# Nanobody variants against ribosomal RNA small subunit methyltransferase G from Helicobacter

Target sequence: MNLSTLAPYIDKNLDLQTIKQNLNLYTTILLEWNQTHNLTGAQSAQDIQKNIIDSLYPLCFLRDFELCLDVGSGAGFPAIALAIAKPKQEFILSEPRAKRAAFLLFVKQKLKLHNIHIEKKSIQEIHTKADLITSRAVMPTSKLLHLCSKNLTHNGYYLLYKGELSATLPNNLKSQIFKRDERIYLYIKGEI

Starting nanobody, numbered sequentially along the chain: QVQLQESGGGLVQPGGSLRLSCAASGSISSIDIMGWYRQPPGKQREWVATITRSGSTYYADSVKGRFAISRDNAKNTVYLQMNDLKPEDTAVYYCNALSSGRRSWGQGTQVTVSS

The two are predicted to dock like this:
Amino acid sequence: MNLSTLAPYIDKNLDLQTIKQNLNLYTTILLEWNQTHNLTGAQSAQDIQKNIIDSLYPLCFLRDFELCLDVGSGAGFPAIALAIAKPKQEFILSEPRAKRAAFLLFVKQKLKLHNIHIEKKSIQEIHTKADLITSRAVMPTSKLLHLCSKNLTHNGYYLLYKGELSATLPNNLKSQIFKRDERIYLYIKGEI
Amino acid sequence: QVQLQESGGGLVQPGGSLRLSCAASGSISSIDIMGWYRQPPGKQREWVATITRSGSTYYADSVKGRFAISRDNAKNTVYLQMNDLKPEDTAVYYCNALSSGRRSWGQGTQVTVSS
Repeated sequence: MNLSTLAPYIDKNLDLQTIKQNLNLYTTILLEWNQTHNLTGAQSAQDIQKNIIDSLYPLCFLRDFELCLDVGSGAGFPAIALAIAKPKQEFILSEPRAKRAAFLLFVKQKLKLHNIHIEKKSIQEIHTKADLITSRAVMPTSKLLHLCSKNLTHNGYYLLYKGELSATLPNNLKSQIFKRDERIYLYIKGEI
Repeated sequence: QVQLQESGGGLVQPGGSLRLSCAASGSISSIDIMGWYRQPPGKQREWVATITRSGSTYYADSVKGRFAISRDNAKNTVYLQMNDLKPEDTAVYYCNALSSGRRSWGQGTQVTVSS
């Protein structure tokens, strides 16, 4: 996996080789589980590696954060990739579906990712306030913002991974749009 | 911002036990993540154990089975029970809390395991 473009934005206190090894192990585990559990549409190691790079690209523009709450974590994009690259930051993964939560726990244990905490709960059941909220869920942006407004700290940001630009951008919040290949990133500041 | 105060450190013989306490003070509504880190002499600070608001616990491999983290939510206090202590456990132990996206550290408490 080629991380050379992202290397300056990855935690400088952690060996880039260690990060690559963990990302490769995550890829292998996901391929194995996906053979029997349909965790992701990705069919190959190359597809998973593309999803990993897509997950990590926001490190080029993200502000500093201490706690990320990932909503609908699924197969672990973007949160597992981000947590591997940012081992000093904490990540809470909201995933109510048992099979997917079990996969995420297995990855955490196998890779020894102490900065990841899996909650087998929907976002409505989580009371955490985080300074970064991430999601690659398919729900409309306005619905996601409504569900998560209680979970964002003052001056916190949402980072939403989209396949296409939605016409329903929030009118009352400051937002930036970033693009890489076919991925769209909505970077939205919470209320002041 | 949460203020943290550790206590319970000291000198103990190998195989002994200590219980560390970390009290959070001030007005807080909740603490999302609390944990223990340690800094051995001449080394960088390393993670030891974590407890989440929901009660999930996690341990470094070097302490698993010997250390137990627990939390009393009513007192906003986290504990680290350290059993079967070894010279390698000698360090300054730091409590850490993450509340509302803000990380706080205690001042540390010295644990020395020596015969």

All structures and binding effects described here are computed, and none has been measured.

## T52N

Thr52, in the nanobody's CDR2, rests against His117 on a target strand. With T52N, predicted binding is much weaker, and the starting design remains the reference. The variant has no reliable docked arrangement. Asparagine trades threonine's methyl and hydroxyl groups for an amide, so the site may need some nonpolar surface.

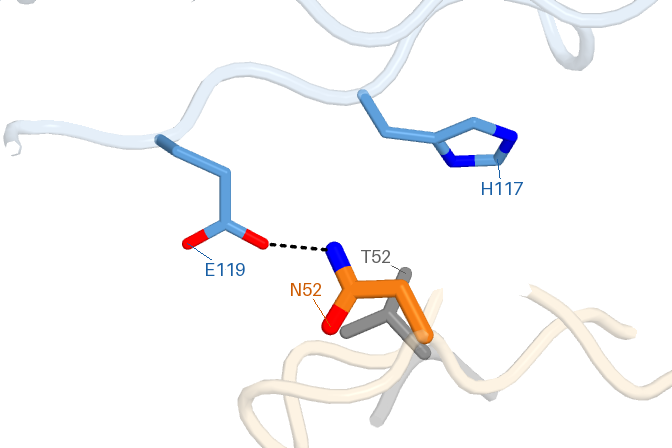
T52N beside target His117 and Glu119, with the old side chain gray, the new one orange and target residues blue. Dashes in these pictures mark polar contacts in a single prediction; the text follows the consensus of the predictions, so the two can differ.

## S100Q

Ser100 in CDR3 only grazes target loop residues Lys129 and Thr153. S100Q leaves predicted binding about the same and is not kept. Glutamine brushes Thr153 alone, which suggests a peripheral position with room to spare.

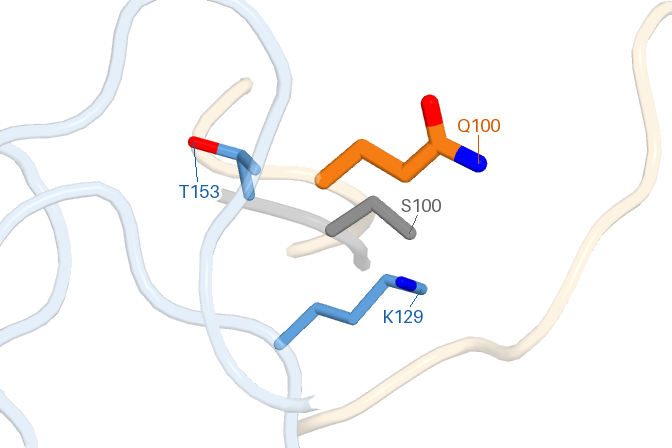
S100Q with target Lys129 and Thr153.

## G101A

Gly101 in CDR3 makes glancing contact with target Glu66, Leu67, Lys129, Asp131 and Thr153. The calculation strongly favors G101A, which becomes the reference. Alanine settles against target Ala130 and Asp131, and binder Ile33 gains contact with target His117. The added methyl probably fills a small space and may also stiffen CDR3, since alanine allows fewer backbone conformations than glycine.

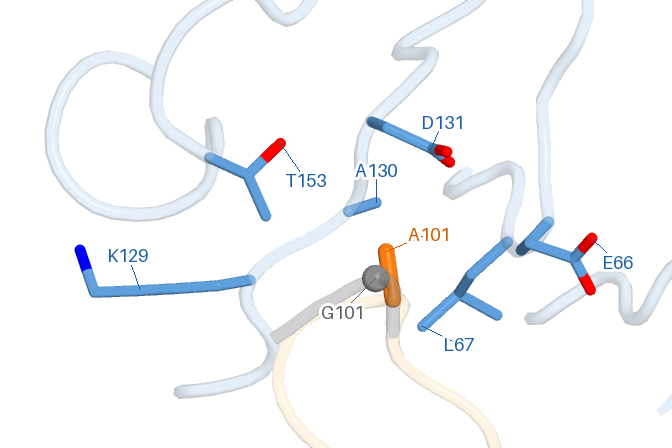
G101A among target Glu66, Leu67, Lys129, Ala130, Asp131 and Thr153.

## R53A

Arg53 in CDR2 lightly touches His127 in a target loop. Predicted binding is weaker with R53A, so arginine stays. Alanine makes no lasting contact with the target, and the long side chain seems to contribute more than its light touch would suggest.

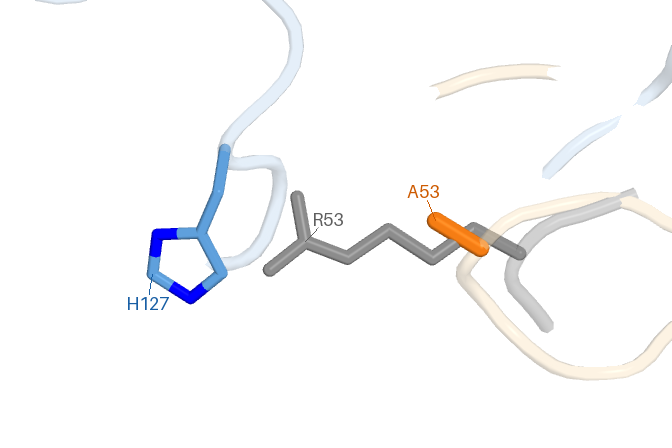
R53A near target His127.

## I33H

Ile33 in CDR1 lies against target strand residues Glu90 and His117. I33H is strongly disfavored by the calculation and is dropped. No dependable binding mode emerges. A flat, polar ring probably fits poorly where a branched hydrocarbon sat.

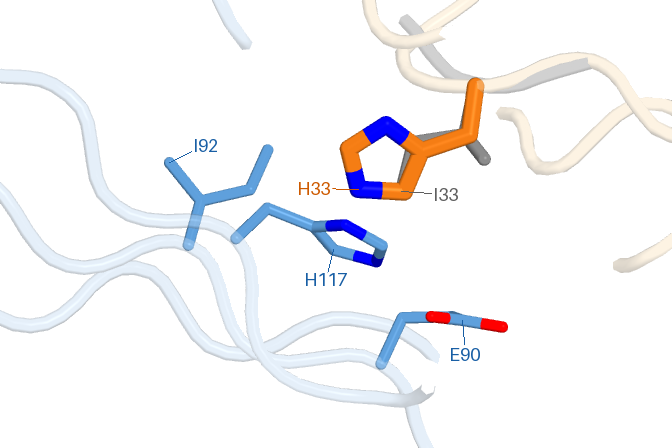
I33H overlaid on the reference pose, with target Glu90, Ile92 and His117.

## T52Q/S100W

This variant replaces binder Thr52, which contacts target His117, and Ser100, which skims target Lys129 and Thr153. Predicted binding is much weaker, and the reference stands.

Gln52 keeps the His117 contact and hydrogen-bonds to target Glu119 and the Ile118 backbone, while Trp100 leans on Lys129. Binder Ser54, however, loses its hydrogen bond to Glu119. Glutamine may displace it, though tryptophan could share the blame. New hydrogen bonds do not guarantee a net gain.

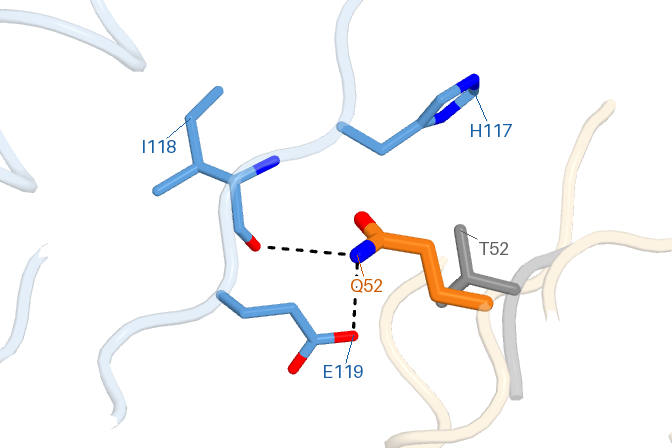
T52Q with target His117, Ile118 and Glu119.

## A101G/R103D

In CDR3, Ala101 contacts target Ala130 and Asp131, and Arg103 forms a salt bridge with target Glu90. The calculation strongly disfavors A101G/R103D, and neither replacement is kept. The nanobody cannot be placed with confidence. Restoring glycine removes a helpful methyl, and aspartate probably adds repulsion from Glu90, although its separate cost is unknown.

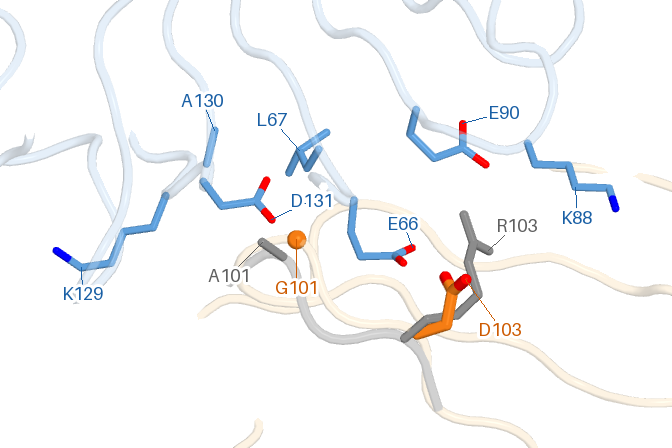
A101G/R103D overlaid on the reference pose, with target Glu66, Leu67, Lys88, Glu90, Lys129, Ala130 and Asp131.

## I33M

I33M puts an unbranched, nonpolar side chain where binder Ile33 meets target Glu90 and His117. Predicted binding becomes much weaker, so isoleucine is retained. Methionine touches the same residues, but the hydrogen bond from binder Ser54 to target Glu119 disappears. Taken with I33H, this suggests that the site needs isoleucine's shape as well as its hydrophobicity.

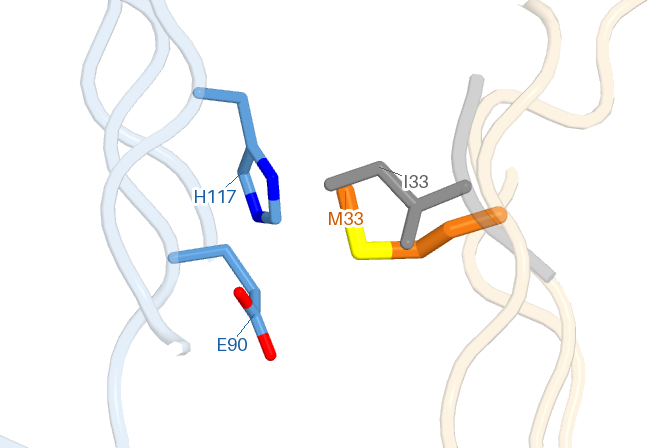
I33M against target Glu90 and His117.

## D32E/Y58I

Asp32 in CDR1 hydrogen-bonds to Thr128 in a target loop, and Tyr58 in CDR2 rests on Lys108 in a target helix. D32E/Y58I is heavily disfavored by the calculation and is set aside. Glu32 keeps the bond and also reaches target Leu67, while Ile58 touches target Lys108 and His114. These contacts do not explain the loss, and neither replacement can be singled out.

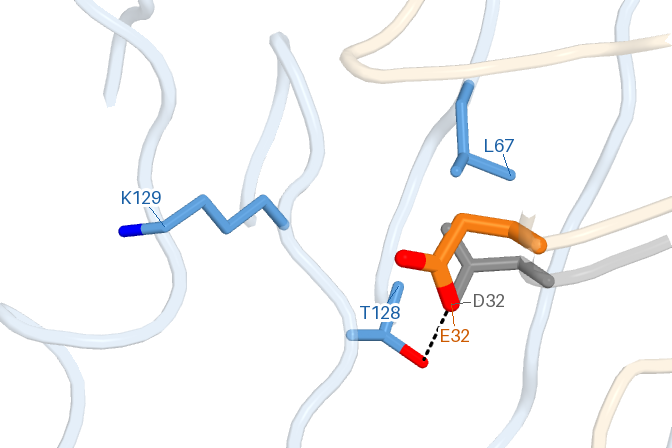
D32E with target Leu67, Thr128 and Lys129.

## T52L/S56T

Both replacements fall in CDR2, where Thr52 contacts target His117 and Ser56 has no persistent target partner. Predicted binding is stronger, making this variant the reference.

Leu52 spans target His117 and Glu119, and Thr56 just reaches Glu119. Binder Tyr58 gains contact with His117, although Asp32 loses its hydrogen bond to target Thr128. Leucine plausibly covers the strand better than threonine or the amides tried earlier, but its effect is not separated from that of Thr56.

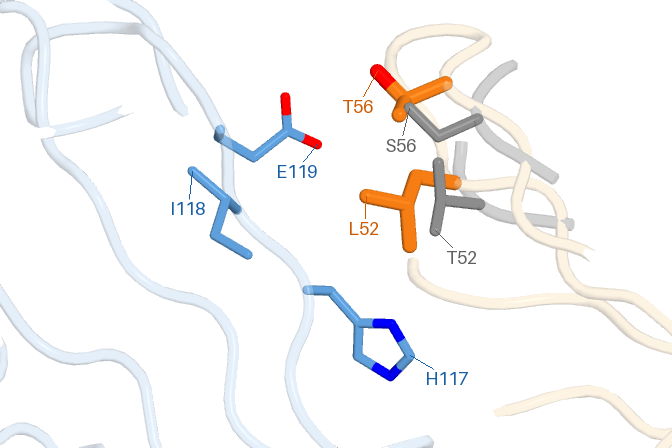
T52L/S56T beside target His117, Ile118 and Glu119.

## R53N/S100I

Binder Arg53 now lies against target His127 and hydrogen-bonds to its backbone, while Ser100 still grazes target Lys129 and Thr153. The calculation disfavors R53N/S100I, leaving the reference unchanged. Asn53 only brushes target His127 and Thr128, and Ile100 sits against Thr153. Losing arginine's reach is a likely cause, consistent with R53A, though isoleucine may contribute.

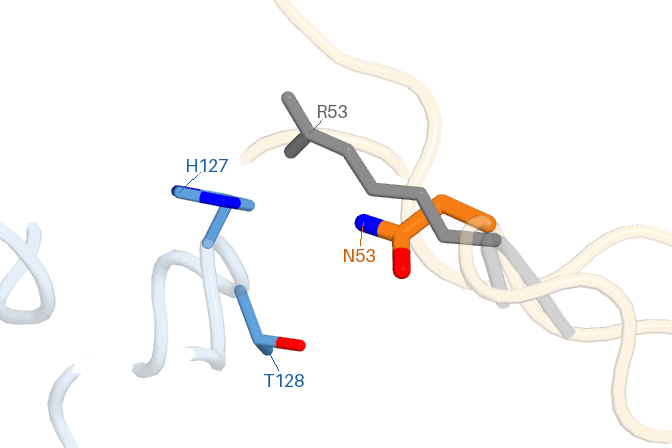
R53N near target His127 and Thr128.

## M34T/L98V

Met34 in CDR1 makes no sustained target contact, whereas Leu98 in CDR3 touches target strand residues Leu67 and Glu90. M34T/L98V gives stronger predicted binding and becomes the reference.

Thr34 also stays out of the interface, and Val98 keeps only the Leu67 contact. Binder Asp32 regains its hydrogen bond to target Thr128, and Ala101 gains contact with target Ala130. The smaller side chains may let the loops settle better, but the credit belongs to the pair.

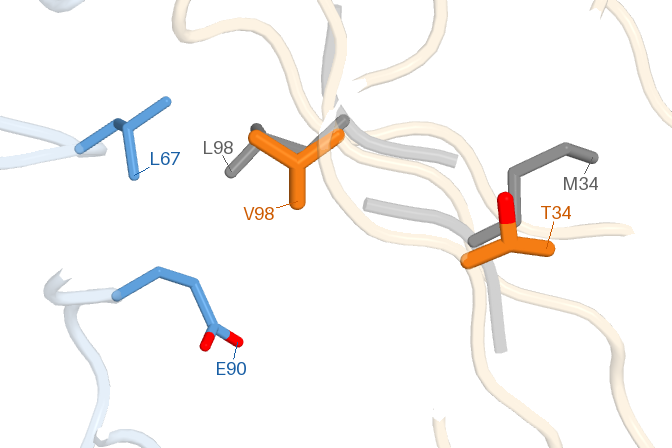
M34T/L98V with target Leu67 and Glu90.

## D32F/S54T

Binder Asp32 and Ser54 hydrogen-bond to target Thr128 and Glu119, respectively. With D32F/S54T, predicted binding is far weaker, and both original residues stay. No convincing complex is found. Phenylalanine cannot reproduce aspartate's hydrogen bond, and threonine's extra methyl may crowd the hydroxyl's approach to Glu119. Either could be responsible.

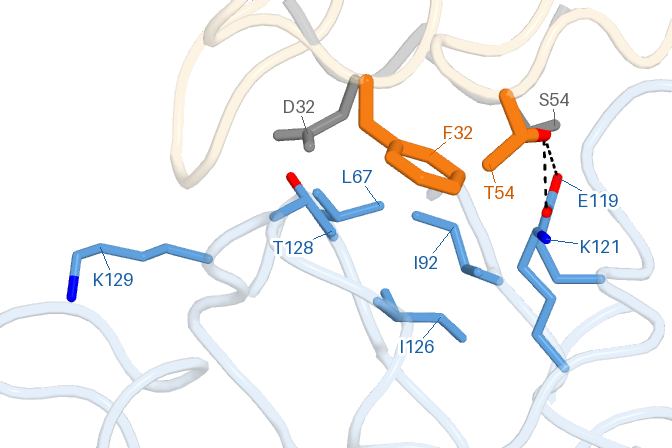
D32F/S54T with target Leu67, Ile92, Glu119, Lys121, Ile126, Thr128 and Lys129.

## S54E/R103S

Binder Ser54 hydrogen-bonds to target Glu119, and Arg103 forms salt bridges with target Glu66 and Glu90. This pair of replacements is strongly disfavored by the calculation and is discarded. The variant's placement is uncertain. Glu54 would bring negative charge toward Glu119, while Ser103 would leave the other glutamates without their positive partner, so both changes plausibly hurt.

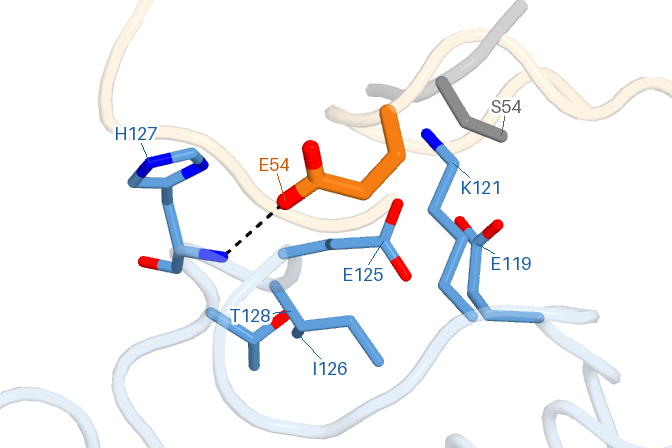
S54E with target Glu119, Lys121, Glu125, Ile126, His127 and Thr128.

## R103K

R103K substitutes lysine for the binder arginine that bridges to target Glu66 and Glu90. Predicted binding is essentially unchanged, and the reference keeps arginine. Lysine forms the same salt bridges, suggesting that positive charge on a long side chain matters more than the particular end group.

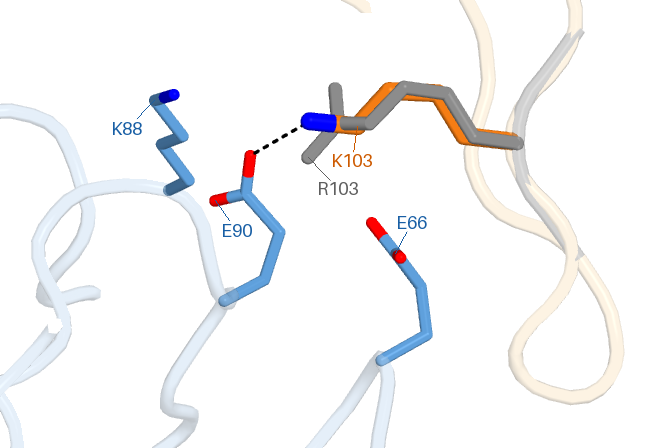
R103K with target Glu66, Lys88 and Glu90.

## I33V/S54V

Binder Ile33 sits against target Glu90, Ile92 and His117, while Ser54 bonds to target Glu119. Much weaker predicted binding follows from I33V/S54V, so it is not adopted. The calculation finds no trustworthy docking. Val33 keeps the branching but may underfill its site, and Val54 has no hydroxyl to offer. Their separate effects are unresolved.

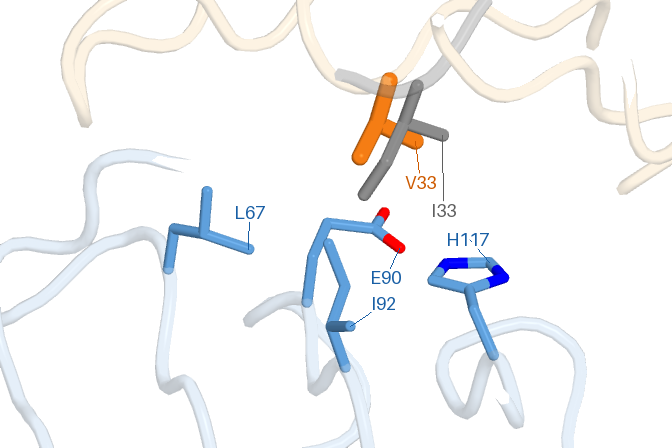
I33V with target Leu67, Glu90, Ile92 and His117.

## D32R/L52H

Binder Asp32 hydrogen-bonds to target Thr128, and Leu52 covers target His117 and Glu119. The calculation strongly disfavors D32R/L52H, and the reference holds. No well-defined complex results. Arginine reverses the charge at position 32 and adds length, while histidine makes position 52 polar. Either could disrupt the fit.

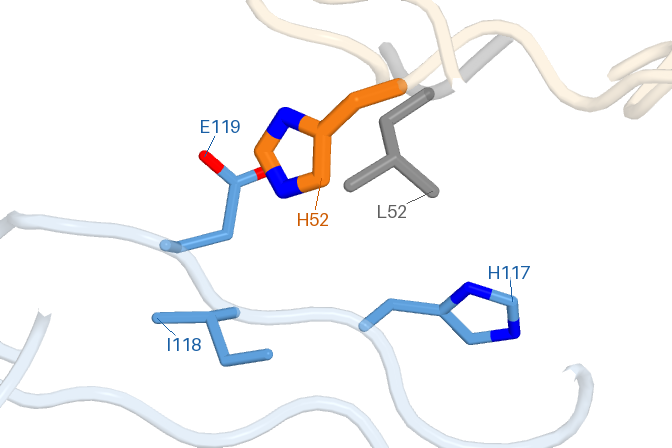
L52H overlaid on the reference pose, with target His117, Ile118 and Glu119.

## The resulting design

The best design carries M34T/T52L/S56T/L98V/G101A. Its predicted binding is much stronger than that of the start, and its interface is modelled with confidence.

Final sequence: QVQLQESGGGLVQPGGSLRLSCAASGSISSIDITGWYRQPPGKQREWVATILRSGTTYYADSVKGRFAISRDNAKNTVYLQMNDLKPEDTAVYYCNAVSSARRSWGQGTQVTVSS

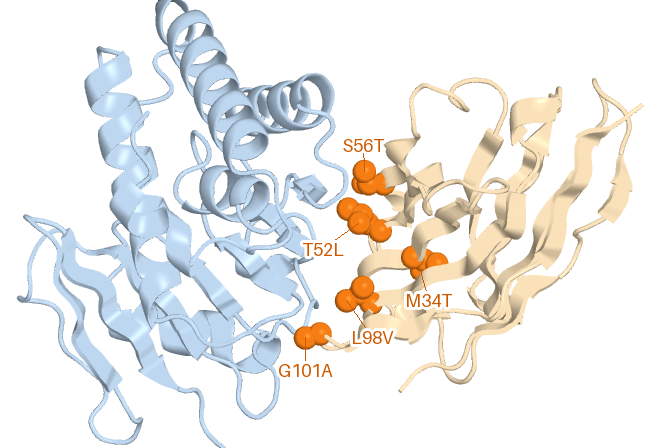
The final complex, with the target pale blue, the nanobody pale orange and side chains that differ from the start as orange spheres.

## What this target wants from a binder

The predictions favor nonpolar side chains of the right size on the target's strands: binder Ile33 against Glu90, Ile92 and His117, Leu52 over His117 and Glu119, and Val98 on Leu67. Leu52 and Val98 were favored alongside Thr56 and Thr34, respectively. The clearest single gain is Ala101, beside the target's Ala130 and Asp131.

Around these, the predictions favor arginine or lysine at binder position 103 for target Glu66 and Glu90, and the long Arg53 for target His127. Binder Asp32 and Ser54 supply short hydrogen-bonding groups for target Thr128 and Glu119, and Tyr58 contacts target Lys108, His117 and the Ile118 backbone. These three were replaced only in pairs, so their individual importance is less certain. Framework Trp47 meets target His114 and framework Asp61 bridges to target Lys112, but neither was varied.

The calculation argues against reshaping Ile33, putting amides or histidine at position 52, shortening Arg53, restoring Gly101, or placing acidic side chains opposite the target's glutamates. Position 100 tolerates glutamine but shows no predicted gain.